Designing a minibinder against an ArsR family transcriptional regulator

The target is an ArsR family transcriptional regulator from the Rhizobium/Agrobacterium group. The site is a largely hydrophobic surface formed by helices and adjoining loops, and the binder is a helical protein of 64 residues. All structures and outcomes here are computed predictions, and none has been measured.

Target sequence: MIDIDASSTLLAAVANPHRLTIVLLLCERELCVTDIYEAIGLDQSAVSQHLRRLRDAGVVKTRKHMQLVFYRCENVAVKSLIDTLKELFPSLEPPRLRNEANIELRATVHGISAVRS

Starting binder sequence: PKFNKEKLKEKLKKLDPDDIDIFYDVFAAYLRVLAGGGSDDDEDEEEITEALEAFKEIKKEVKS

Modelled complex:
Amino acid sequence: MIDIDASSTLLAAVANPHRLTIVLLLCERELCVTDIYEAIGLDQSAVSQHLRRLRDAGVVKTRKHMQLVFYRCENVAVKSLIDTLKELFPSLEPPRLRNEANIELRATVHGISAVRS
Amino acid sequence: PKFNKEKLKEKLKKLDPDDIDIFYDVFAAYLRVLAGGGSDDDEDEEEITEALEAFKEIKKEVKS
Repeated sequence: MIDIDASSTLLAAVANPHRLTIVLLLCERELCVTDIYEAIGLDQSAVSQHLRRLRDAGVVKTRKHMQLVFYRCENVAVKSLIDTLKELFPSLEPPRLRNEANIELRATVHGISAVRS
Repeated sequence: PKFNKEKLKEKLKKLDPDDIDIFYDVFAAYLRVLAGGGSDDDEDEEEITEALEAFKEIKKEVKS
């Protein structure tokens, strides 16, 4: 069943390939800014602007731990939208993290658990 | 890429016209995510174009 509860503000915030990629990653696990721009290959300035847009729209939230800021997606409407998109393309999978090994190592050092969708 | 056209039709029947246009943009963004994040690969662009045209045809069917 397609979930239509997502607001136009939430839809507009994820109507960009880079921002949608960021959201897909954050639905799988909590990530810091470094993990994100290494994963999508954009510079820090571009990623920070995308993250600000997502945070202002309520798509993602931040948590501070030590000197790091971690982003996560807990928005149920956003997760439902992503499930709808996956149902439209059931035989395709989103791209995997290009720096997965480094992200897993960093998460282990900081005791970060994967965010479940 | 192939997608579930019947499920898309169901979704669009329940959306206001403005929300359909925004969802089109989300759908297009997802197609580019599936293609690897905005590659200039000509084969990917052709498949994306075909899927977007199919979306537009379904939109016409729902709003006719």

At the start, the binder's second helix supplies most of the interface. Its Ile22, Phe23 and Val26 cover a patch around target Leu11, Leu81 and Leu85, while its Phe27, Tyr30, Leu31 and Leu34 gather around target Phe89. The binder's opening loop and first helix meet target Leu88.

All mutations are in the binder. Each design is compared with the parent, the best design so far, and its mutations are carried forward only if it improves on that parent. They come in pairs, so their separate effects can only be inferred.

What does Phe3Met + Ile22Gln do to the starting design?

Result: It is predicted to be very harmful. In the parent, binder Phe3 in the opening loop rests on target Phe89, and binder Ile22 lies against target Ser8 and Leu11. No reliable bound arrangement emerges for the new design. Glutamine's polar amide may be a poor neighbor for the target's leucine.

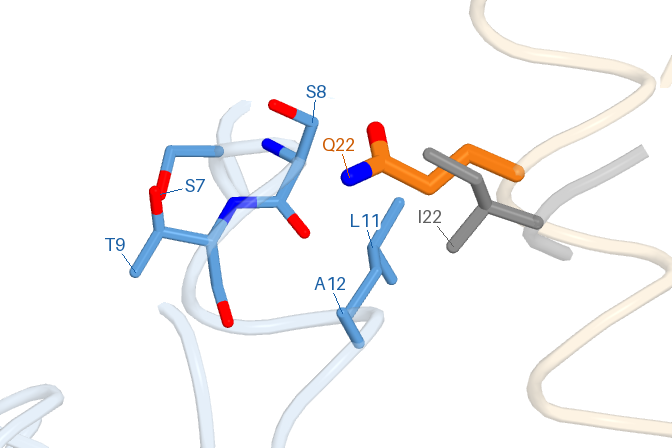
Ile22Gln is overlaid on the parent's pose, with the old side chain gray, the new one orange, and target residues including Ser8, Leu11 and Ala12 blue. In every panel, a dashed line is a polar contact in that particular model; the text counts only contacts that most of the models share.

How does Phe3Met + Phe23Leu fare?

Result: The pair is predicted to weaken binding greatly. Binder Met3 still meets target Phe89, but Leu23 only grazes target Leu81, where phenylalanine reaches Leu81, Leu85 and Leu88. Binder Val26 also loses target Leu85. Leucine is hydrophobic too, but seems too small to span this patch.

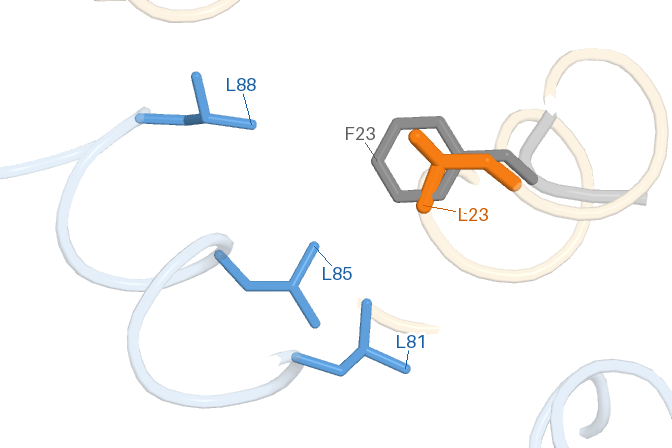
Phe23Leu is shown with target Leu81, Leu85 and Leu88.

What happens with Asn4Phe + Asp25Val?

Result: This design is predicted to be much worse. The parent's Asn4 lies against target Leu88, and their backbones share a hydrogen bond, while its Asp25, in the second helix, just brushes target Ala15. The new binder cannot be placed with confidence. A backbone bond needs no particular side chain, but asparagine may favor the loop shape that allows it.

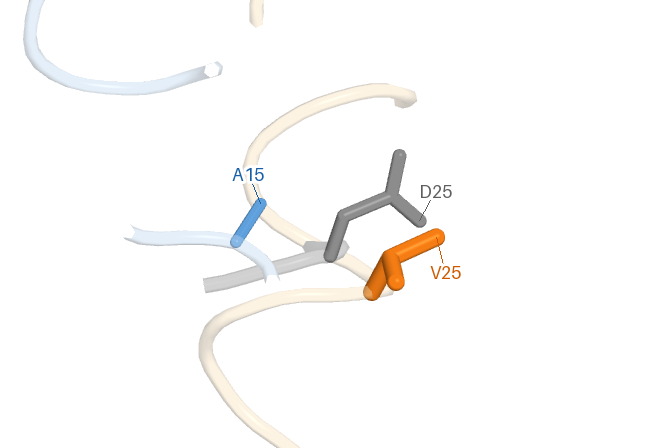
Asp25Val is overlaid on the parent's pose beside target Ala15.

What comes of Asn4Gln + Leu31Trp?

Result: Binding is predicted to weaken sharply. The mutations enlarge the binder residues that meet target Leu88 and Phe89, respectively, and the resulting complex is too uncertain to read. The longer amide could unsettle the loop, or tryptophan could crowd the side chains around target Phe89.

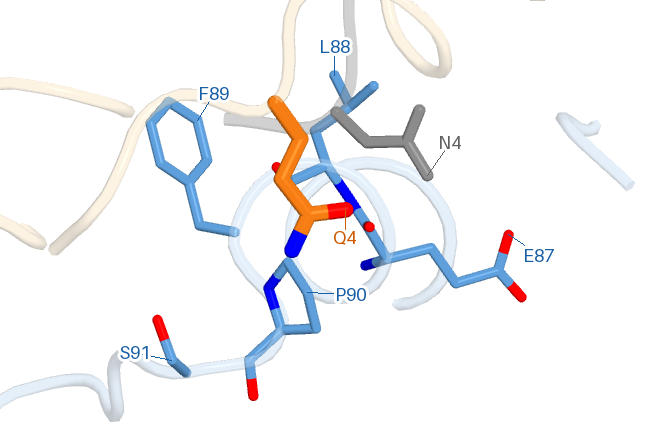
Asn4Gln is overlaid on the parent's pose near target Glu87, Leu88 and Phe89.

How does Pro1Lys + Asn4Asp affect binding?

Result: These loop mutations are predicted to be strongly harmful. Binder position 1 gives up target Phe89, and binder Asp4 only skims target Leu88, without the backbone hydrogen bond. The binder shifts, and its Val33 loses target Leu20 and Pro95. Aspartate resembles asparagine in shape, so its charge, or the loss of the rigid proline, may be responsible.

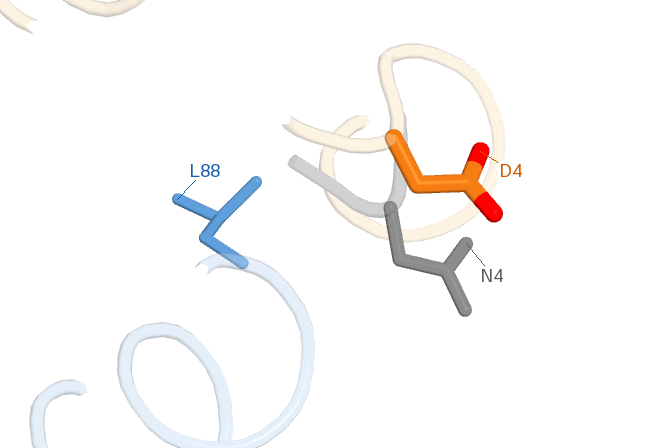
Asn4Asp appears beside target Leu88, with the parent overlaid on the new pose.

What does Ile22Leu + Gly37Val do?

Result: The pair is predicted to strengthen binding, and this design becomes the parent. Binder Leu22 keeps target Ser8 and Leu11 and adds Ala12. In the loop after the second helix, Val37 reaches target Pro17 and His18, where glycine has no lasting contact. Binder Asp19 also gains target Leu11, and binder Leu34 gains target Glu93. Added nonpolar packing toward both ends of the helix plausibly explains the improvement.

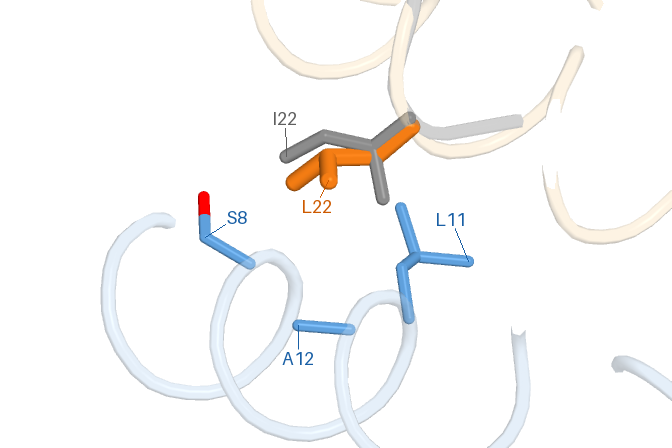
Ile22Leu is shown with target Ser8, Leu11 and Ala12.

How does Val26Ile + Val33Ile compare with the parent?

Result: It is predicted to be very harmful. Binder Ile26 meets the same target residues as valine, including Leu11, Val14 and Ala15. Binder Ile33 trades target Pro94 for Thr21 and Leu24, while binder Val37 loses target Pro17 and His18. The extra bulk may push the end of the helix out of position.

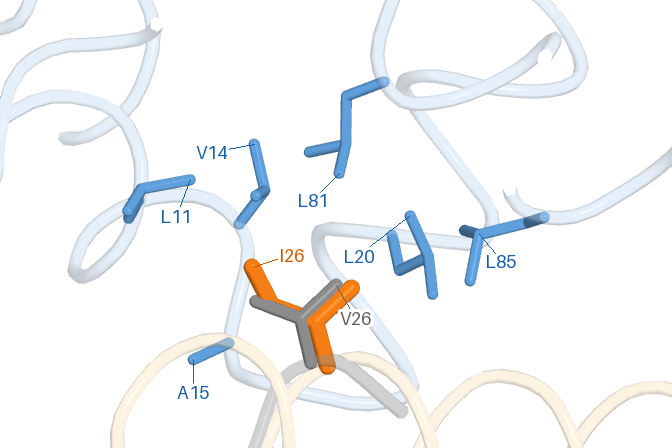
Val26Ile is shown among target Leu11, Val14, Ala15 and Leu85.

What is the effect of Tyr30His + Arg32Glu?

Result: A large loss of binding is predicted. The parent's Tyr30 sits among target Leu20, Leu85 and Phe89, and its Arg32 leans on target Pro17. The new design has no dependable placement. Histidine, smaller and more polar, may fill that hydrophobic space poorly, while glutamate both shortens side chain 32 and reverses its charge.

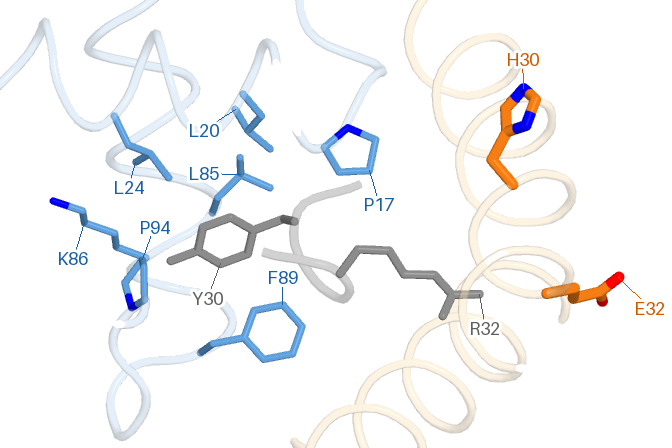
Tyr30His + Arg32Glu is overlaid on the parent's pose near target Pro17, Leu20, Leu85 and Phe89.

What about Asp25Met + Tyr30Phe?

Result: This pair is predicted to weaken binding severely. Methionine replaces a charged residue at the fringe of target Ala15, and phenylalanine removes the hydroxyl from the ring facing target Leu20, Leu85 and Phe89. No trustworthy complex results, and the parent's contacts do not explain so large a loss.

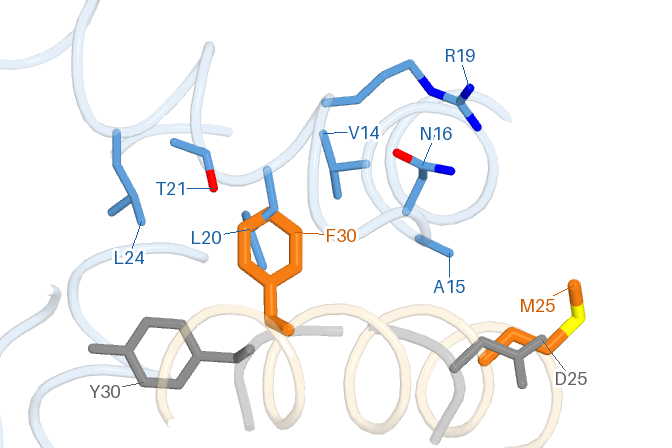
Asp25Met + Tyr30Phe is overlaid on the parent's pose near target Ala15, Leu20 and Leu24.

How does Asn4Tyr + Val26Trp turn out?

Result: It is predicted to be highly harmful. The parent's Val26 nestles among target Leu11, Val14, Ala15 and Leu85, where tryptophan probably has too little room. Tyrosine meanwhile alters the binder loop beside target Leu88. Where the new binder would sit remains unresolved.

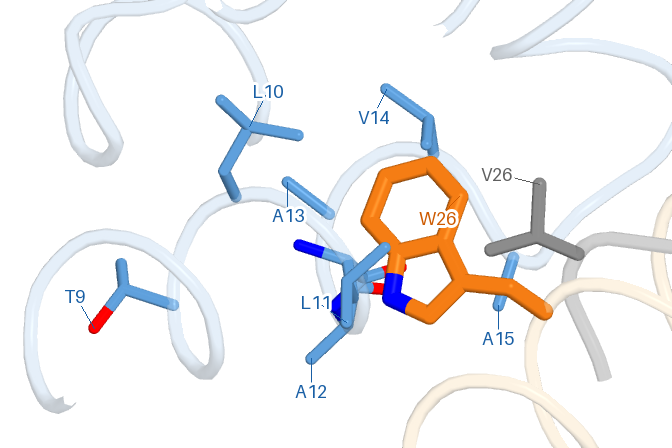
Val26Trp is overlaid on the parent's pose near target Leu11, Val14 and Ala15.

What follows from Leu8Ile + Leu31Met?

Result: Predicted binding is far weaker. Binder Ile8, in the first helix, still touches target Leu88, and binder Met31 still touches target Phe89. Elsewhere, binder Lys7 loses target Leu88 and binder Val26 loses target Leu85, though new contacts form with target Phe89 and Pro95. These modest rearrangements do not clearly account for the outcome.

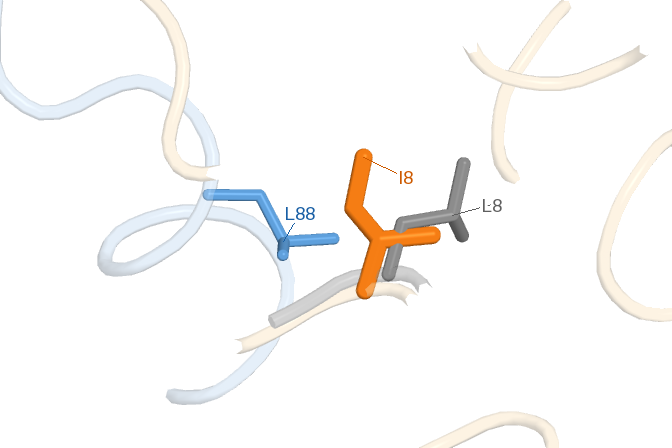
Leu8Ile is shown beside target Leu88.

What happens with Ala29Leu + Leu34Phe?

Result: The pair is predicted to be very harmful. Binder Leu29 keeps alanine's partners, target Ala15, Asn16 and Pro17. Binder Phe34 gains target Leu24 and Pro95 but leaves Phe89. Binder Val26, Phe27 and Tyr30 lose target Leu85, Phe89 and Leu20, respectively. The larger side chains seem to win new contacts at the expense of the central fit.

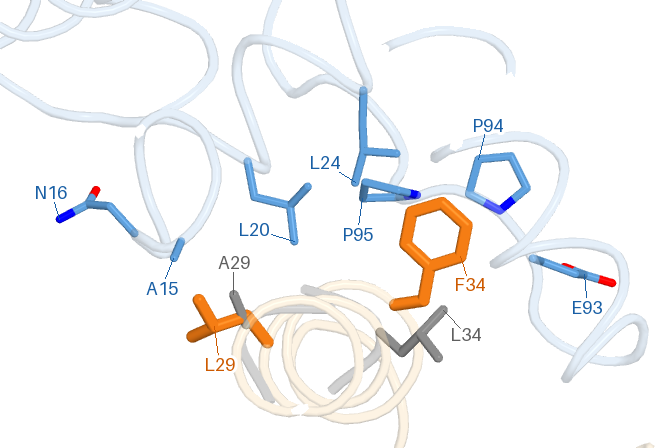
Ala29Leu + Leu34Phe is shown with target Ala15, Asn16, Leu24 and Pro94.

How does Asn4Arg + Leu8Ile fare?

Result: It is predicted to weaken binding greatly. Both binder positions touch target Leu88 in the parent, and the new design finds no convincing placement. Adding a charge to the loop and moving a side-chain branch closer to the helix backbone could each disturb the fit around that leucine.

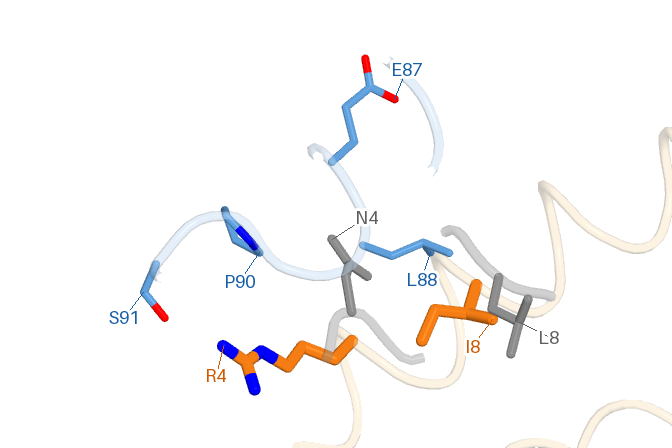
Asn4Arg + Leu8Ile is overlaid on the parent's pose near target Glu87 and Leu88.

What comes of Asp19Leu + Glu47Phe?

Result: The pair is predicted to be helpful and is carried forward in the new parent. Binder Leu19, in the second helix, gives up aspartate's hydrogen bond to target Ser8 but lies against both Ser8 and Leu11. From the third helix, binder Phe47 reaches target Phe89 and Leu92, where glutamate has no stable partner. Covering these nonpolar surfaces appears to outweigh the lost bond and the loss of binder Phe23's contact with target Leu88.

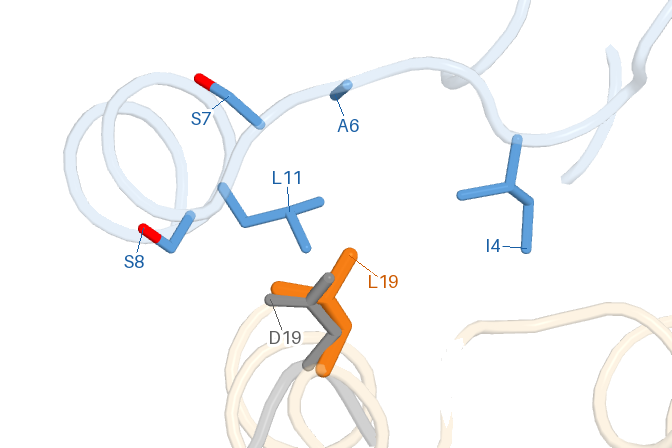
Asp19Leu is shown with target Ile4, Ser8 and Leu11.

What does Leu34Lys + Phe47Tyr do?

Result: It is predicted to be strongly harmful. Binder Lys34 gains a hydrogen bond to the backbone of target Glu93 but loses target Phe89 and Pro94. Binder Tyr47 keeps only glancing contact with target Phe89 and Leu92. Both mutations bring polar groups to a hydrophobic patch, and the new bond apparently cannot compensate.

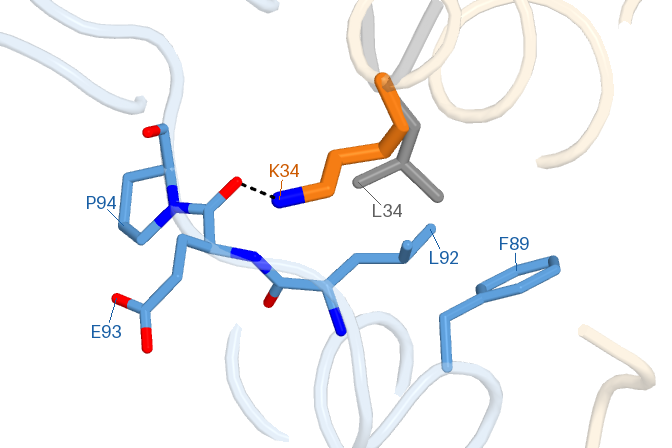
Leu34Lys is shown with target Phe89, Leu92, Glu93 and Pro94.

How does Pro1Ile + Gly36Trp compare with the parent?

Result: Binding is predicted to weaken. The parent's Pro1 makes a backbone hydrogen bond to target Ser91, whereas Ile1 has no consistent contact. In the loop after the second helix, Trp36 merely brushes target Thr21, as glycine does target Pro95, and binder Val37 loses target Pro17. The large ring seems to offer little in return.

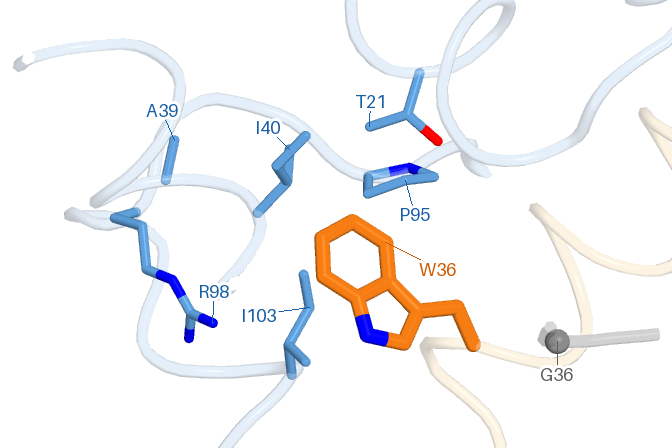
Gly36Trp is shown with target residues including Thr21 and Pro95.

What is the effect of Leu8Tyr + Ala35Gln?

Result: These mutations are predicted to be very harmful. The parent's Leu8 rests on target Leu88, while its Ala35, at the end of the second helix, hardly reaches target Pro95. The new interface cannot be modelled reliably. Tyrosine may fit poorly in leucine's space, though glutamine could also contribute.

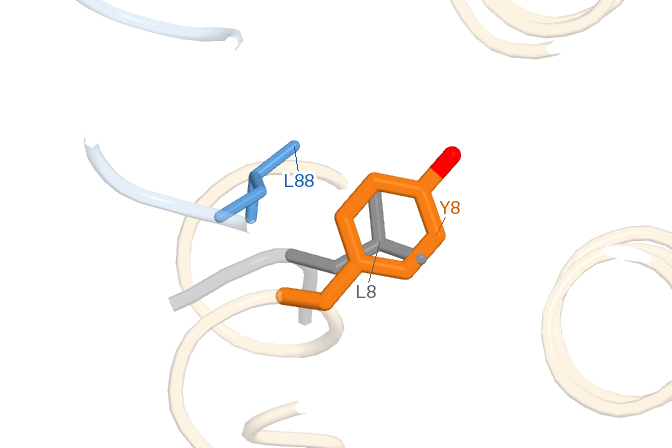
Leu8Tyr is shown beside target Leu88.

What about Asn4Gln + Leu8Arg?

Result: A steep drop in binding is predicted. Both mutations replace binder residues that meet target Leu88, and no credible bound arrangement remains. Charged arginine is probably a poor substitute in a contact between leucines, and glutamine may change the loop's shape.

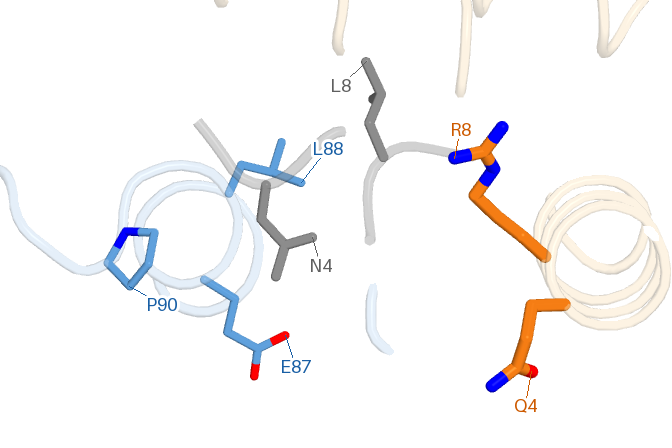
Asn4Gln + Leu8Arg is overlaid on the parent's pose near target Glu87, Leu88 and Pro90.

How does Lys2Phe + Phe23Leu turn out?

Result: It is predicted to be harmful. In the opening loop, binder Lys2 lies against target Leu92, whereas Phe2 only grazes target Leu88 and Phe89. Binder Leu23 exchanges phenylalanine's packing against target Ile4, Leu81 and Leu85 for faint contact with Leu11 and Leu81, again suggesting that this position suits the larger ring.

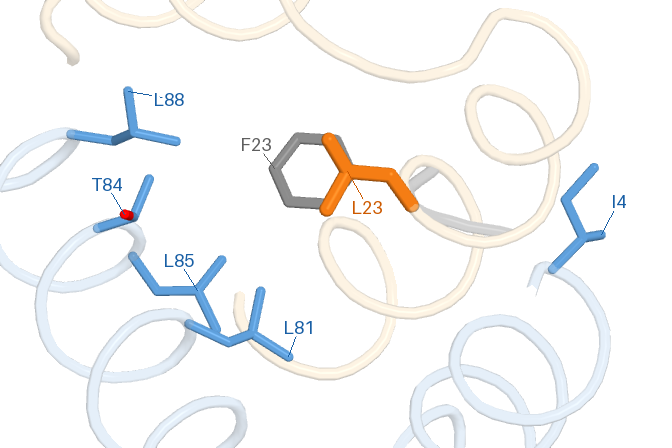
Phe23Leu is shown with target Ile4, Leu81 and Leu85.

The best design overall carries Asp19Leu + Ile22Leu + Gly37Val + Glu47Phe. It is predicted to be far better than the starting binder, and its interface is modelled with confidence.

Final binder sequence: PKFNKEKLKEKLKKLDPDLIDLFYDVFAAYLRVLAGVGSDDDEDEEFITEALEAFKEIKKEVKS

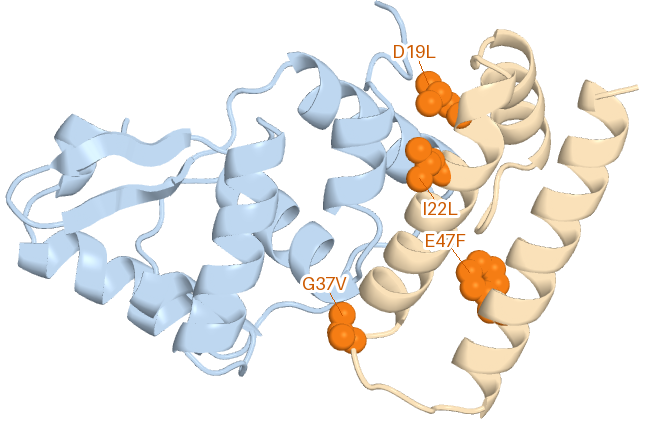
The whole final complex shows the target in pale blue and the binder in pale orange, with side chains that differ from the start as orange spheres.

For this target, the predictions favor a closely fitted hydrophobic face on the binder's second helix. Its center has aromatic Phe23 against target Leu81 and Leu85, compact Val26 and Ala29 near target Ala15, and Val33 beside target Pro17. Binder Phe27, Tyr30, Leu31 and Leu34 surround target Phe89. The favored additions extend this face with nonpolar side chains: leucines at binder positions 19 and 22 against target Ser8 and Leu11, valine at 37 against target Pro17 and His18, and phenylalanine at 47 against target Phe89 and Leu92.

The predictions also favor keeping binder Asn4 and Leu8 beside target Leu88, since every design that changes either fares much worse. With the caution that no mutation is tested alone, they argue against shrinking binder Phe23, replacing Tyr30, adding bulk at positions 26, 29, 31, 33 or 34, and placing polar groups at 22, 34 or 47.